User: How does this starting minibinder sit on its target, an OsmC family peroxiredoxin from Bacteroidota?

Target: MIRKKQTLRLFPKDITGDIIKDRQEVTVNWRAGELVLDEPTFNGGKDIGPDPFTTVLSGLVGCTLTTLRMYIKKKEWDITDIHCSVNMLQQTEPFKTSVFRTLSFGQPVTDGQKERLLWIAMNCPVAKLLQGEINIDTRLSDDPTVPAGMGNYPPLDQASTDATEGYATQL

Starting design: KTLDELLLDALDVVRELYGEDAIIDAPILMYLQIVVLFAKDEGEVPDPDLMADVLDEYGFSEVMQ

Backbone model:
């Protein structure tokens, strides 16, 4: 049986950012506000926001904690505190990046609870995203302004439709 | 069924309930993934007809509003 192919536009408005000459901080605009990224002072920044690597891993921390909190609430377990720490190690041989995540709780948990909590964390949405297949399509635009909404993107997986009929390519 | 297959089932149900043009943005997709994850942990979701009930149990109609 062949399932209908879908493409989901996950961001109705693009996530956008700007940087100006001689600055390191970046203001990133998202659907409900702004997020500031920066660099440490030894690297020319003012440390007023997380660096890009920290920002990527902060999503894993947030998703882990949110998913676990929701699960604990659903199970009606009396677990009040959830702690999550992550780190990233780069090996040079083989050339490999590893992310390490440690979970702890403010009170004793049973072995059965530990097993379920670990399984839930291993399968949280951001953990699956970071371990999945990702393609980054990069292009230049002659428009000097940042697009403020849904961009035109080519169809990703259409079997019976000309790729140009559903989308328009600028440039 | 794998978590990925269950997610595809959930997406089919969302399209049936809310139309082919319903917006499924990143927060909504994340919520669907969590619902599917919890349902699989409980052993609850063998087929698409039961998926609609699972989504309703988790309050998904409120998410789409």
């Amino acid at each position: 049986m062949i399932r209908k192919k879908q493409t989901l536009r996950l961001f109705p408005k693009d996530i956008t950012g700007d940087i100006i000459k001689d600055r390191q901080e970046v203001t990133v605009n998202w659907r409900a506000g702004e997020l500031v990224l920066d660099e440490p002072t030894f690297n020319g920044g003012k440390d007023i926001g997380p660096d890009p690597f920290t920002t990527v891993l902060s999503g894993l921390v947030g998703c882990t904690l949110t998913t676990l909190r929701m699960y604990i609430k659903k199970k009606e377990w009396d677990i009040t505190d959830i702690h999550c720490s992550v780190n990233m190690l780069q090996q040079t041989e083989p050339f490999k990046t590893s992310v390490f995540r440690t979970l702890s709780f403010g009170q004793p948990v049973t072995d059965g609870q530990k097993e379920r909590l670990l399984w839930i964390a291993m399968n949280c949405p951001v953990a699956k995203l970071l371990q999945g297949e990702i393609n980054i399509d990069t292009r230049l635009s002659d428009d000097p302004t940042v697009p403020a909404g849904m961009g035109n993107y080519p169809p990703l997986d259409q079997a019976s439709t000309d790729a140009t009929e559903g989308y328009a390519t600028q440039l | 069924k794998t978590l990925d297959e269950l997610l595809l089932d959930a997406l089919d149900v969302v399209r049936e309930l809310y139309g082919e043009d319903a917006i499924i943005d990143a927060p909504i997709l994340m919520y669907l993934q969590i619902v599917v994850l919890f349902a699989k942990d409980e052993g609850e979701v063998p087929d698409p007809d039961l998926m609609a009930d699972v989504l309703d149990e988790y309050g998904f109609s409120e998410v789409m509003q």

Expert: The structures and binding outcomes discussed here are computed predictions, not measurements. The binder's second helix lays M30, I34, L37 and F38 across a largely nonpolar surface that includes target M70, Y71, I120 and P125, while binder D41 forms a salt bridge with target R116. The first helix and following loop meet the target's N-terminal stretch, from R3 to P12. This design is our first template, the running best on which each mutant is built and against which it is judged.

User: Explain whether the R15K, E20F, I24P mutant gains or loses affinity compared with the template.

Expert: It loses predicted affinity. Binder K15 keeps the hydrogen bond to target Q6, but E20F removes a salt bridge to target K4. I24P gives up packing against target L8, which binder I23 takes over. Either loss could contribute.

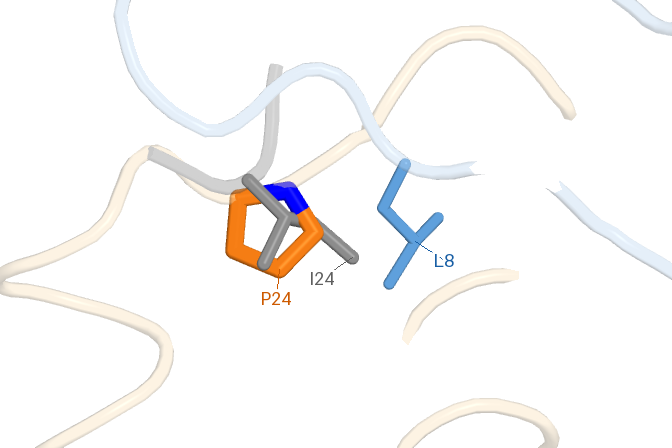
Binder I24P near target L8, with the old side chain gray, the new one orange and target residues blue. Each close-up shows one of several predicted models, with close polar atoms joined by dashes; the text follows the consensus of the predictions, so the two can differ.

User: How would you describe the impact of L8D on binding?

Expert: Negligible, by prediction, so the template stays. Binder L8 rests against target R3, whereas aspartate only grazes target K5. Salt bridges to target R3 and K4 disappear, and binder M30 picks up target T66. The leucine seems dispensable.

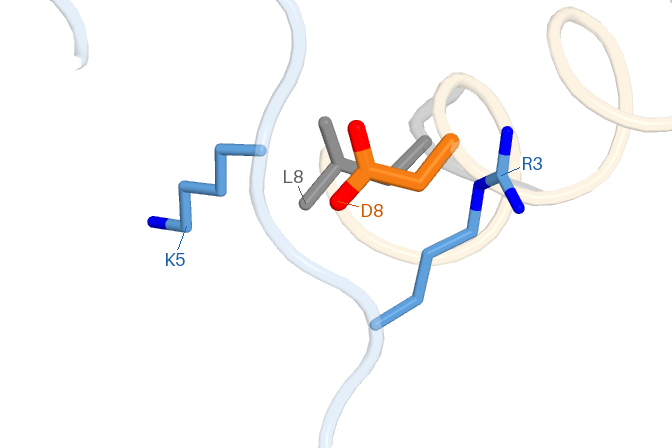
Binder L8D beside target R3 and K5.

User: Rate D4Q, L11Y and M30Y together as a modification to binding.

Expert: Harmful, the prediction suggests. D4Q removes the salt bridge to target K128, while binder Y11 still meets target L8. Binder Y30 trades target C63 for M70 and hydrogen-bonds to target T67, which binder F38 no longer touches. The ring may crowd its neighbour, though its effect is not isolated.

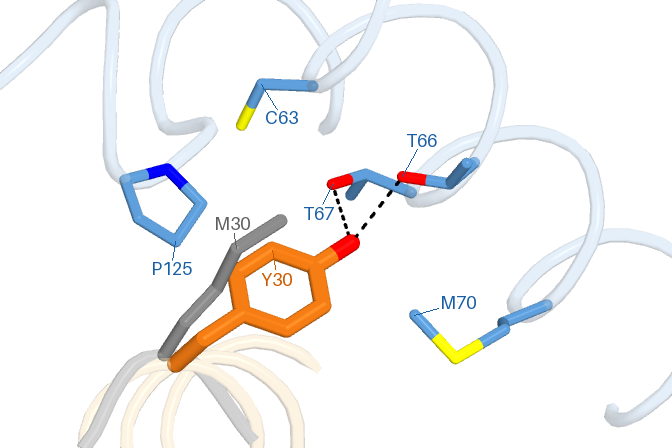
Binder M30Y among target C63, T66, T67, M70 and P125.

User: Is this binder improved by E5D, I24A and F38N?

Expert: It appears not; predicted binding is far worse. The mutant cannot be placed reliably, so its contacts are unknown. In the template, E5 hardly reaches the target, I24 leans on target L8, and F38 nestles among target T67, M70, Y71, K74 and I120. Replacing that ring with a small polar amide is the likeliest cause.

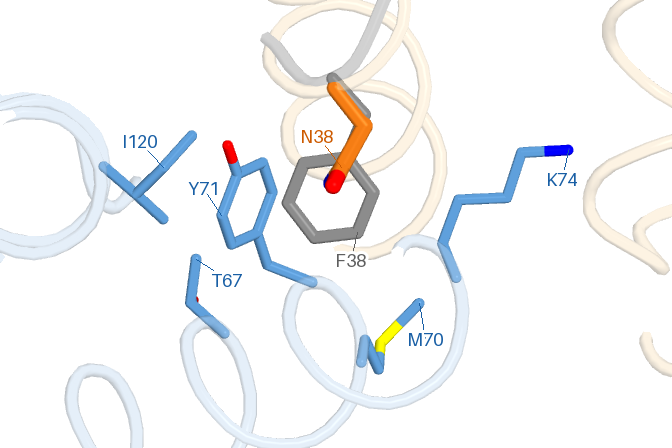
Binder F38N with target T67, M70, Y71, K74 and I120.

User: Does the L29Y mutant gain or lose affinity?

Expert: It gains predicted affinity and becomes the template. Leucine reaches only target L10, while tyrosine spans target L8 and L10, probably covering this nonpolar patch better. Binder I24 leaves target L8, and hydrogen bonds involving backbone atoms link binder L8 to target R3 and binder D41 to target R116.

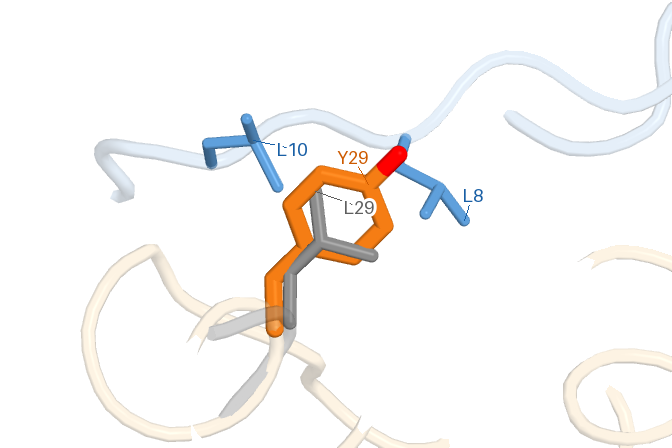
Binder L29Y beside target L8 and L10.

User: What impact do Y31H, L37F and D41W have on binding?

Expert: Negative, according to the prediction. Binder H31 still meets target M70, but F37 loses target W119. Binder W41 lies against target R116 and W119 without aspartate's salt bridge to R116 or hydrogen bond to target Y71. Binder E42 takes up those bonds, yet contacts made by binder L3, D4 and F38 are lost. The larger rings may fit poorly here.

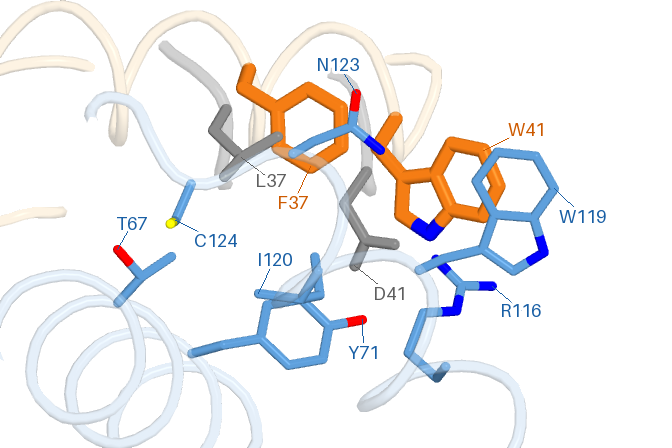
Binder D41W and L37F near target Y71, R116, W119, I120 and N123.

User: How do you rate L8D, M30R and V54I?

Expert: Beneficial for predicted binding, and all are carried forward. Binder R30 keeps methionine's packing against target C63 and P125 and adds hydrogen bonds to target T66 and T67. Binder D8 now touches target K4, I54 makes no lasting target contact, and target Q6 exchanges its bond with binder R15 for packing with binder L11. Since L8D alone changes little, arginine is the plausible contributor, its long stem and polar tip suiting a mixed surface.

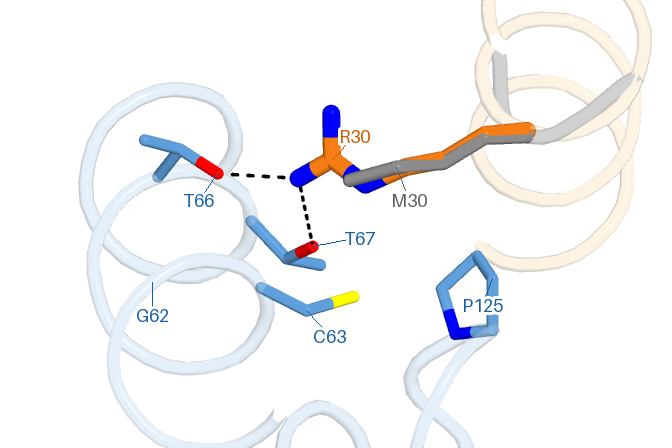
Binder M30R among target C63, T66, T67 and P125.

User: Do Y29L, Q33F and D41W improve the binder?

Expert: Apparently not; modelled binding worsens sharply. Y29L undoes the earlier gain, releasing target L8. Binder F33 stays on target P125, and W41 keeps a hydrogen bond to target Y71 but cannot form the salt bridge with target R116. Binder R30 also loses its bond to target T67, so several losses probably add up.

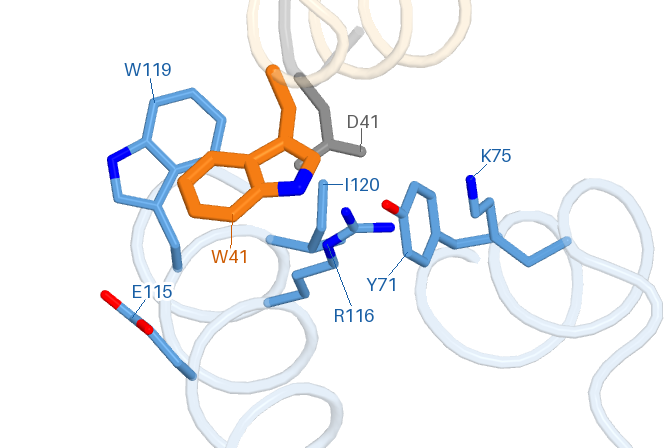
Binder D41W near target Y71, R116, W119 and I120.

User: Explain whether I34V raises or lowers affinity.

Expert: Neither; predicted affinity is conserved, and the template keeps I34. Valine, a carbon smaller, loses target T67 but still covers target M70 and P125, which seems sufficient.

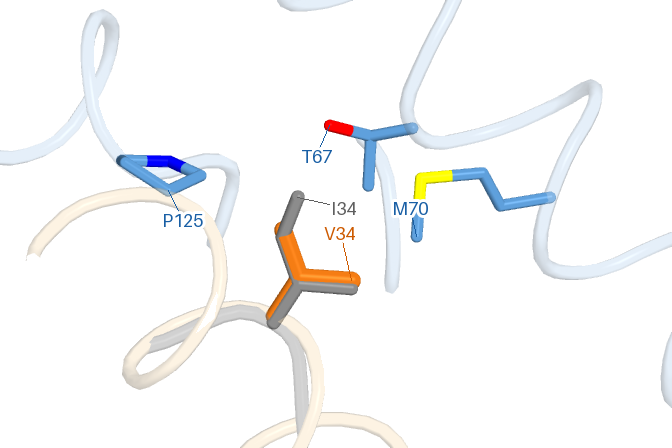
Binder I34V with target T67, M70 and P125.

User: How would you describe the impact of I24V, L37A and F38H?

Expert: Strongly negative, as predicted. Binder position 24 only brushes the target either way. L37A gives up close packing against target W119, I120 and N123, while F38H retains only target M70 and Y71. Binder D41 also leaves target I120. Thinning this hydrophobic cover probably explains the drop.

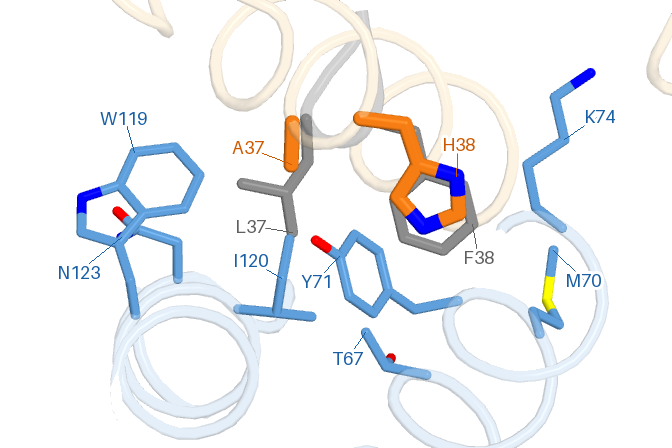
Binder F38H and L37A facing target M70, Y71, W119, I120 and N123.

User: Rate the combination of D9Q, Q33Y and Y58W.

Expert: Neutral for computed binding, so it is not kept. Binder Y33 extends from target P125 to C124 and K128 and hydrogen-bonds to the backbone of target N123. Binder W58 adds target M70 but loses a hydrogen bond to target K74. D9Q drops the salt bridge to target R3, and binder L3 leaves target W119 and N123. Gains and losses may cancel.

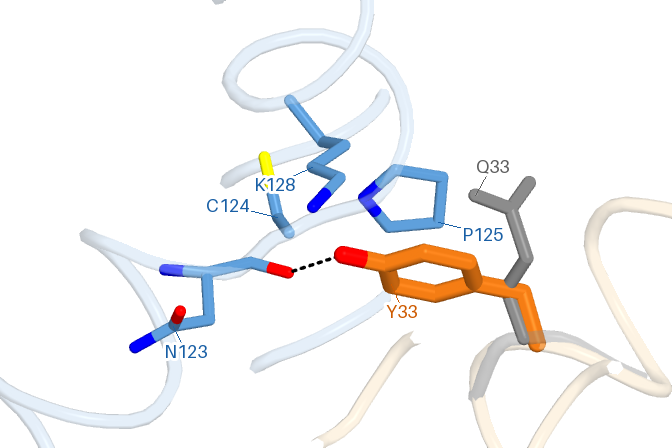
Binder Q33Y beside target N123, C124, P125 and K128.

User: Is the binder improved by L3S, L37F and F38Y?

Expert: It appears not; predicted binding falls steeply. L3S abandons target W119 and N123, while F37 keeps leucine's partners. Binder Y38 adds hydrogen bonding to the target backbone around T67, but binder D41 loses target Y71 and binder K40 loses target W119. Extra bulk may disturb the fit, although the serine could matter as much.

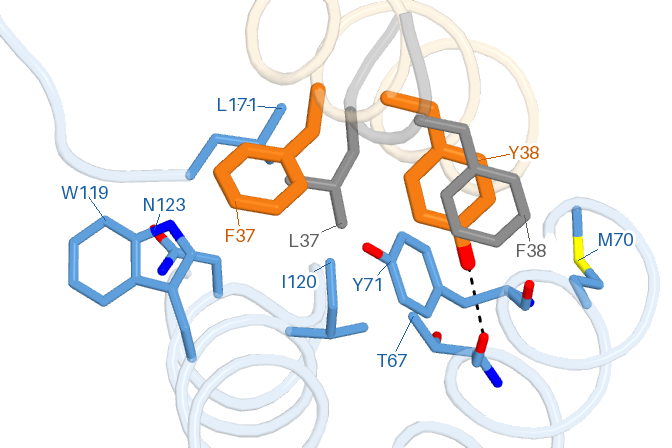
Binder F38Y and L37F among target T67, M70, Y71, W119, I120 and N123.

User: Does the I23E, P48L, D53E mutant gain or lose affinity?

Expert: It is predicted to gain affinity, making it the new template. Binder E23 settles against target P12, which isoleucine only skims. Binder D8 gains target R3, and D41 loses target I120. Binder L48 and E53 have no stable target contacts. They might favor the third helix's fold, but the contacts do not clearly explain the gain.

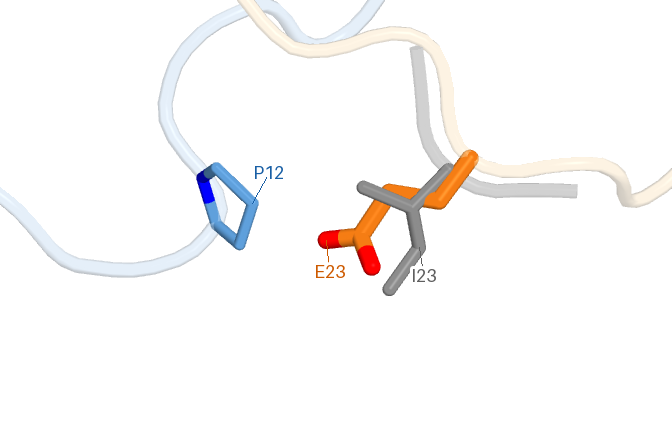
Binder I23E next to target P12.

User: Describe the impact of R15P, F38M and K40Q on binding.

Expert: Negative, going by the prediction. R15P removes a hydrogen bond to target Q6, present again in this template, and proline may distort the first helix. Binder M38 gains target K74 but loses T67 and I120, while Q40 nearly lets go of target W119. Binder D12 and E20 also lose their bonds to target Q6 and K4, so no single cause stands out.

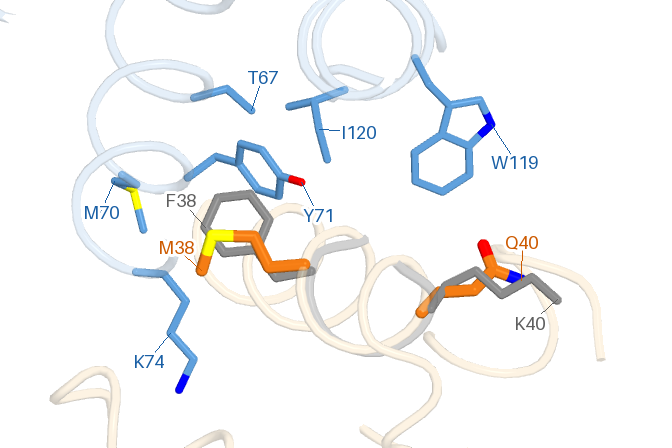
Binder F38M and K40Q near target T67, M70, Y71, K74, W119 and I120.

User: How would you rate E5Y, E16M and E23V?

Expert: Neutral in the prediction, leaving the template unchanged. Binder Y5 gains packing against target R3, V23 slips back from target P12, and position 16 remains off the interface. The salt bridge from binder E42 to target K75 also goes, with no evident net cost.

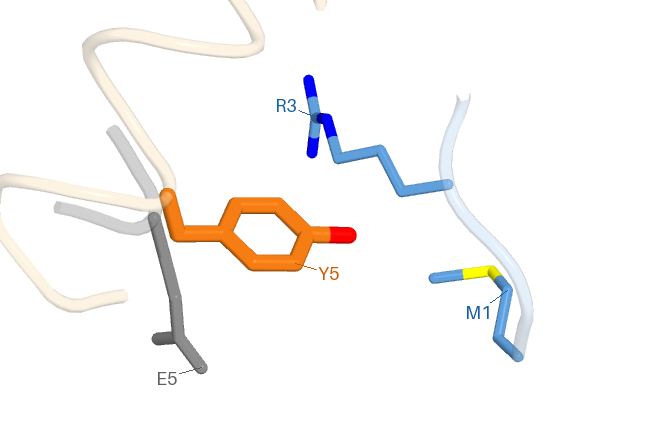
Binder E5Y beside target M1 and R3.

User: Do L3E, A26V and Y29M make a better binder?

Expert: It seems not; expected binding is much weaker. L3E exchanges packing against target W119 and N123 for a salt bridge to target K128. Binder V26 keeps the backbone hydrogen bond with target L10, and M29 still touches target L8 and L10. Contacts with target R3, K4 and C63 are lost elsewhere. Poorer nonpolar cover or crowding by valine could be responsible.

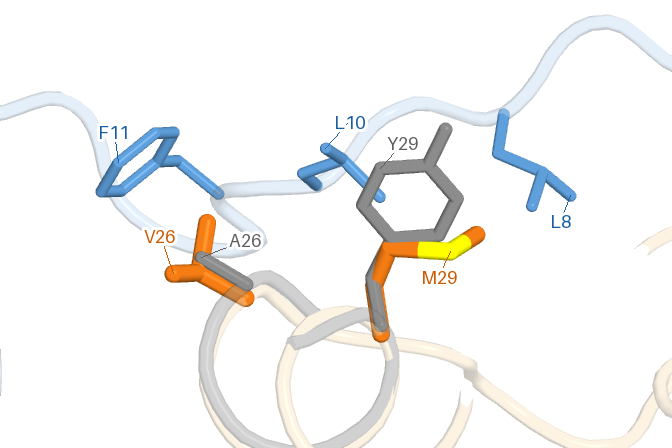
Binder A26V and Y29M with target L8, L10 and F11.

User: Which design is best overall, and what does this target want?

Expert: The best carries L8D, I23E, L29Y, M30R, P48L, D53E and V54I. Its predicted binding is far better than the start's, and its interface is confidently modelled.

Final design: KTLDELLDDALDVVRELYGEDAEIDAPIYRYLQIVVLFAKDEGEVPDLDLMAEILDEYGFSEVMQ

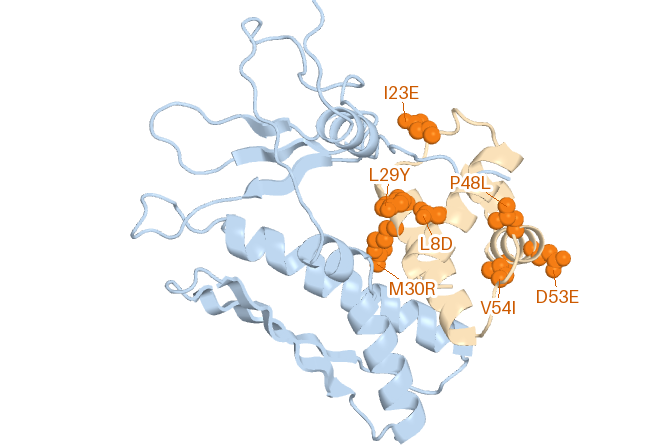
The final complex, with the target pale blue, the binder pale orange and side chains that differ from the start as orange spheres.

The predictions favor a closely fitted hydrophobic face on the binder's second helix: phenylalanine at 38 against target M70, Y71 and I120, leucine at 37 against target W119 and I120, and isoleucine or valine at 34. Beside these, they favor leucine at binder position 3 and aspartate at 41, the latter pairing with target R116 and Y71.

Along the target's N-terminal stretch, they favor tyrosine at binder position 29, the only gain traced to a single mutation, with binder A26 bonding backbone to backbone with target L10. Arginine at binder position 30 appears to suit target T66 and T67. The first helix's acidic contacts with target R3 seem more negotiable.

The predictions argue against replacing binder F38, shrinking or enlarging L37, making L3 polar, or putting tryptophan at 41. Every mutant with such a change fares worse, though each also carries other mutations.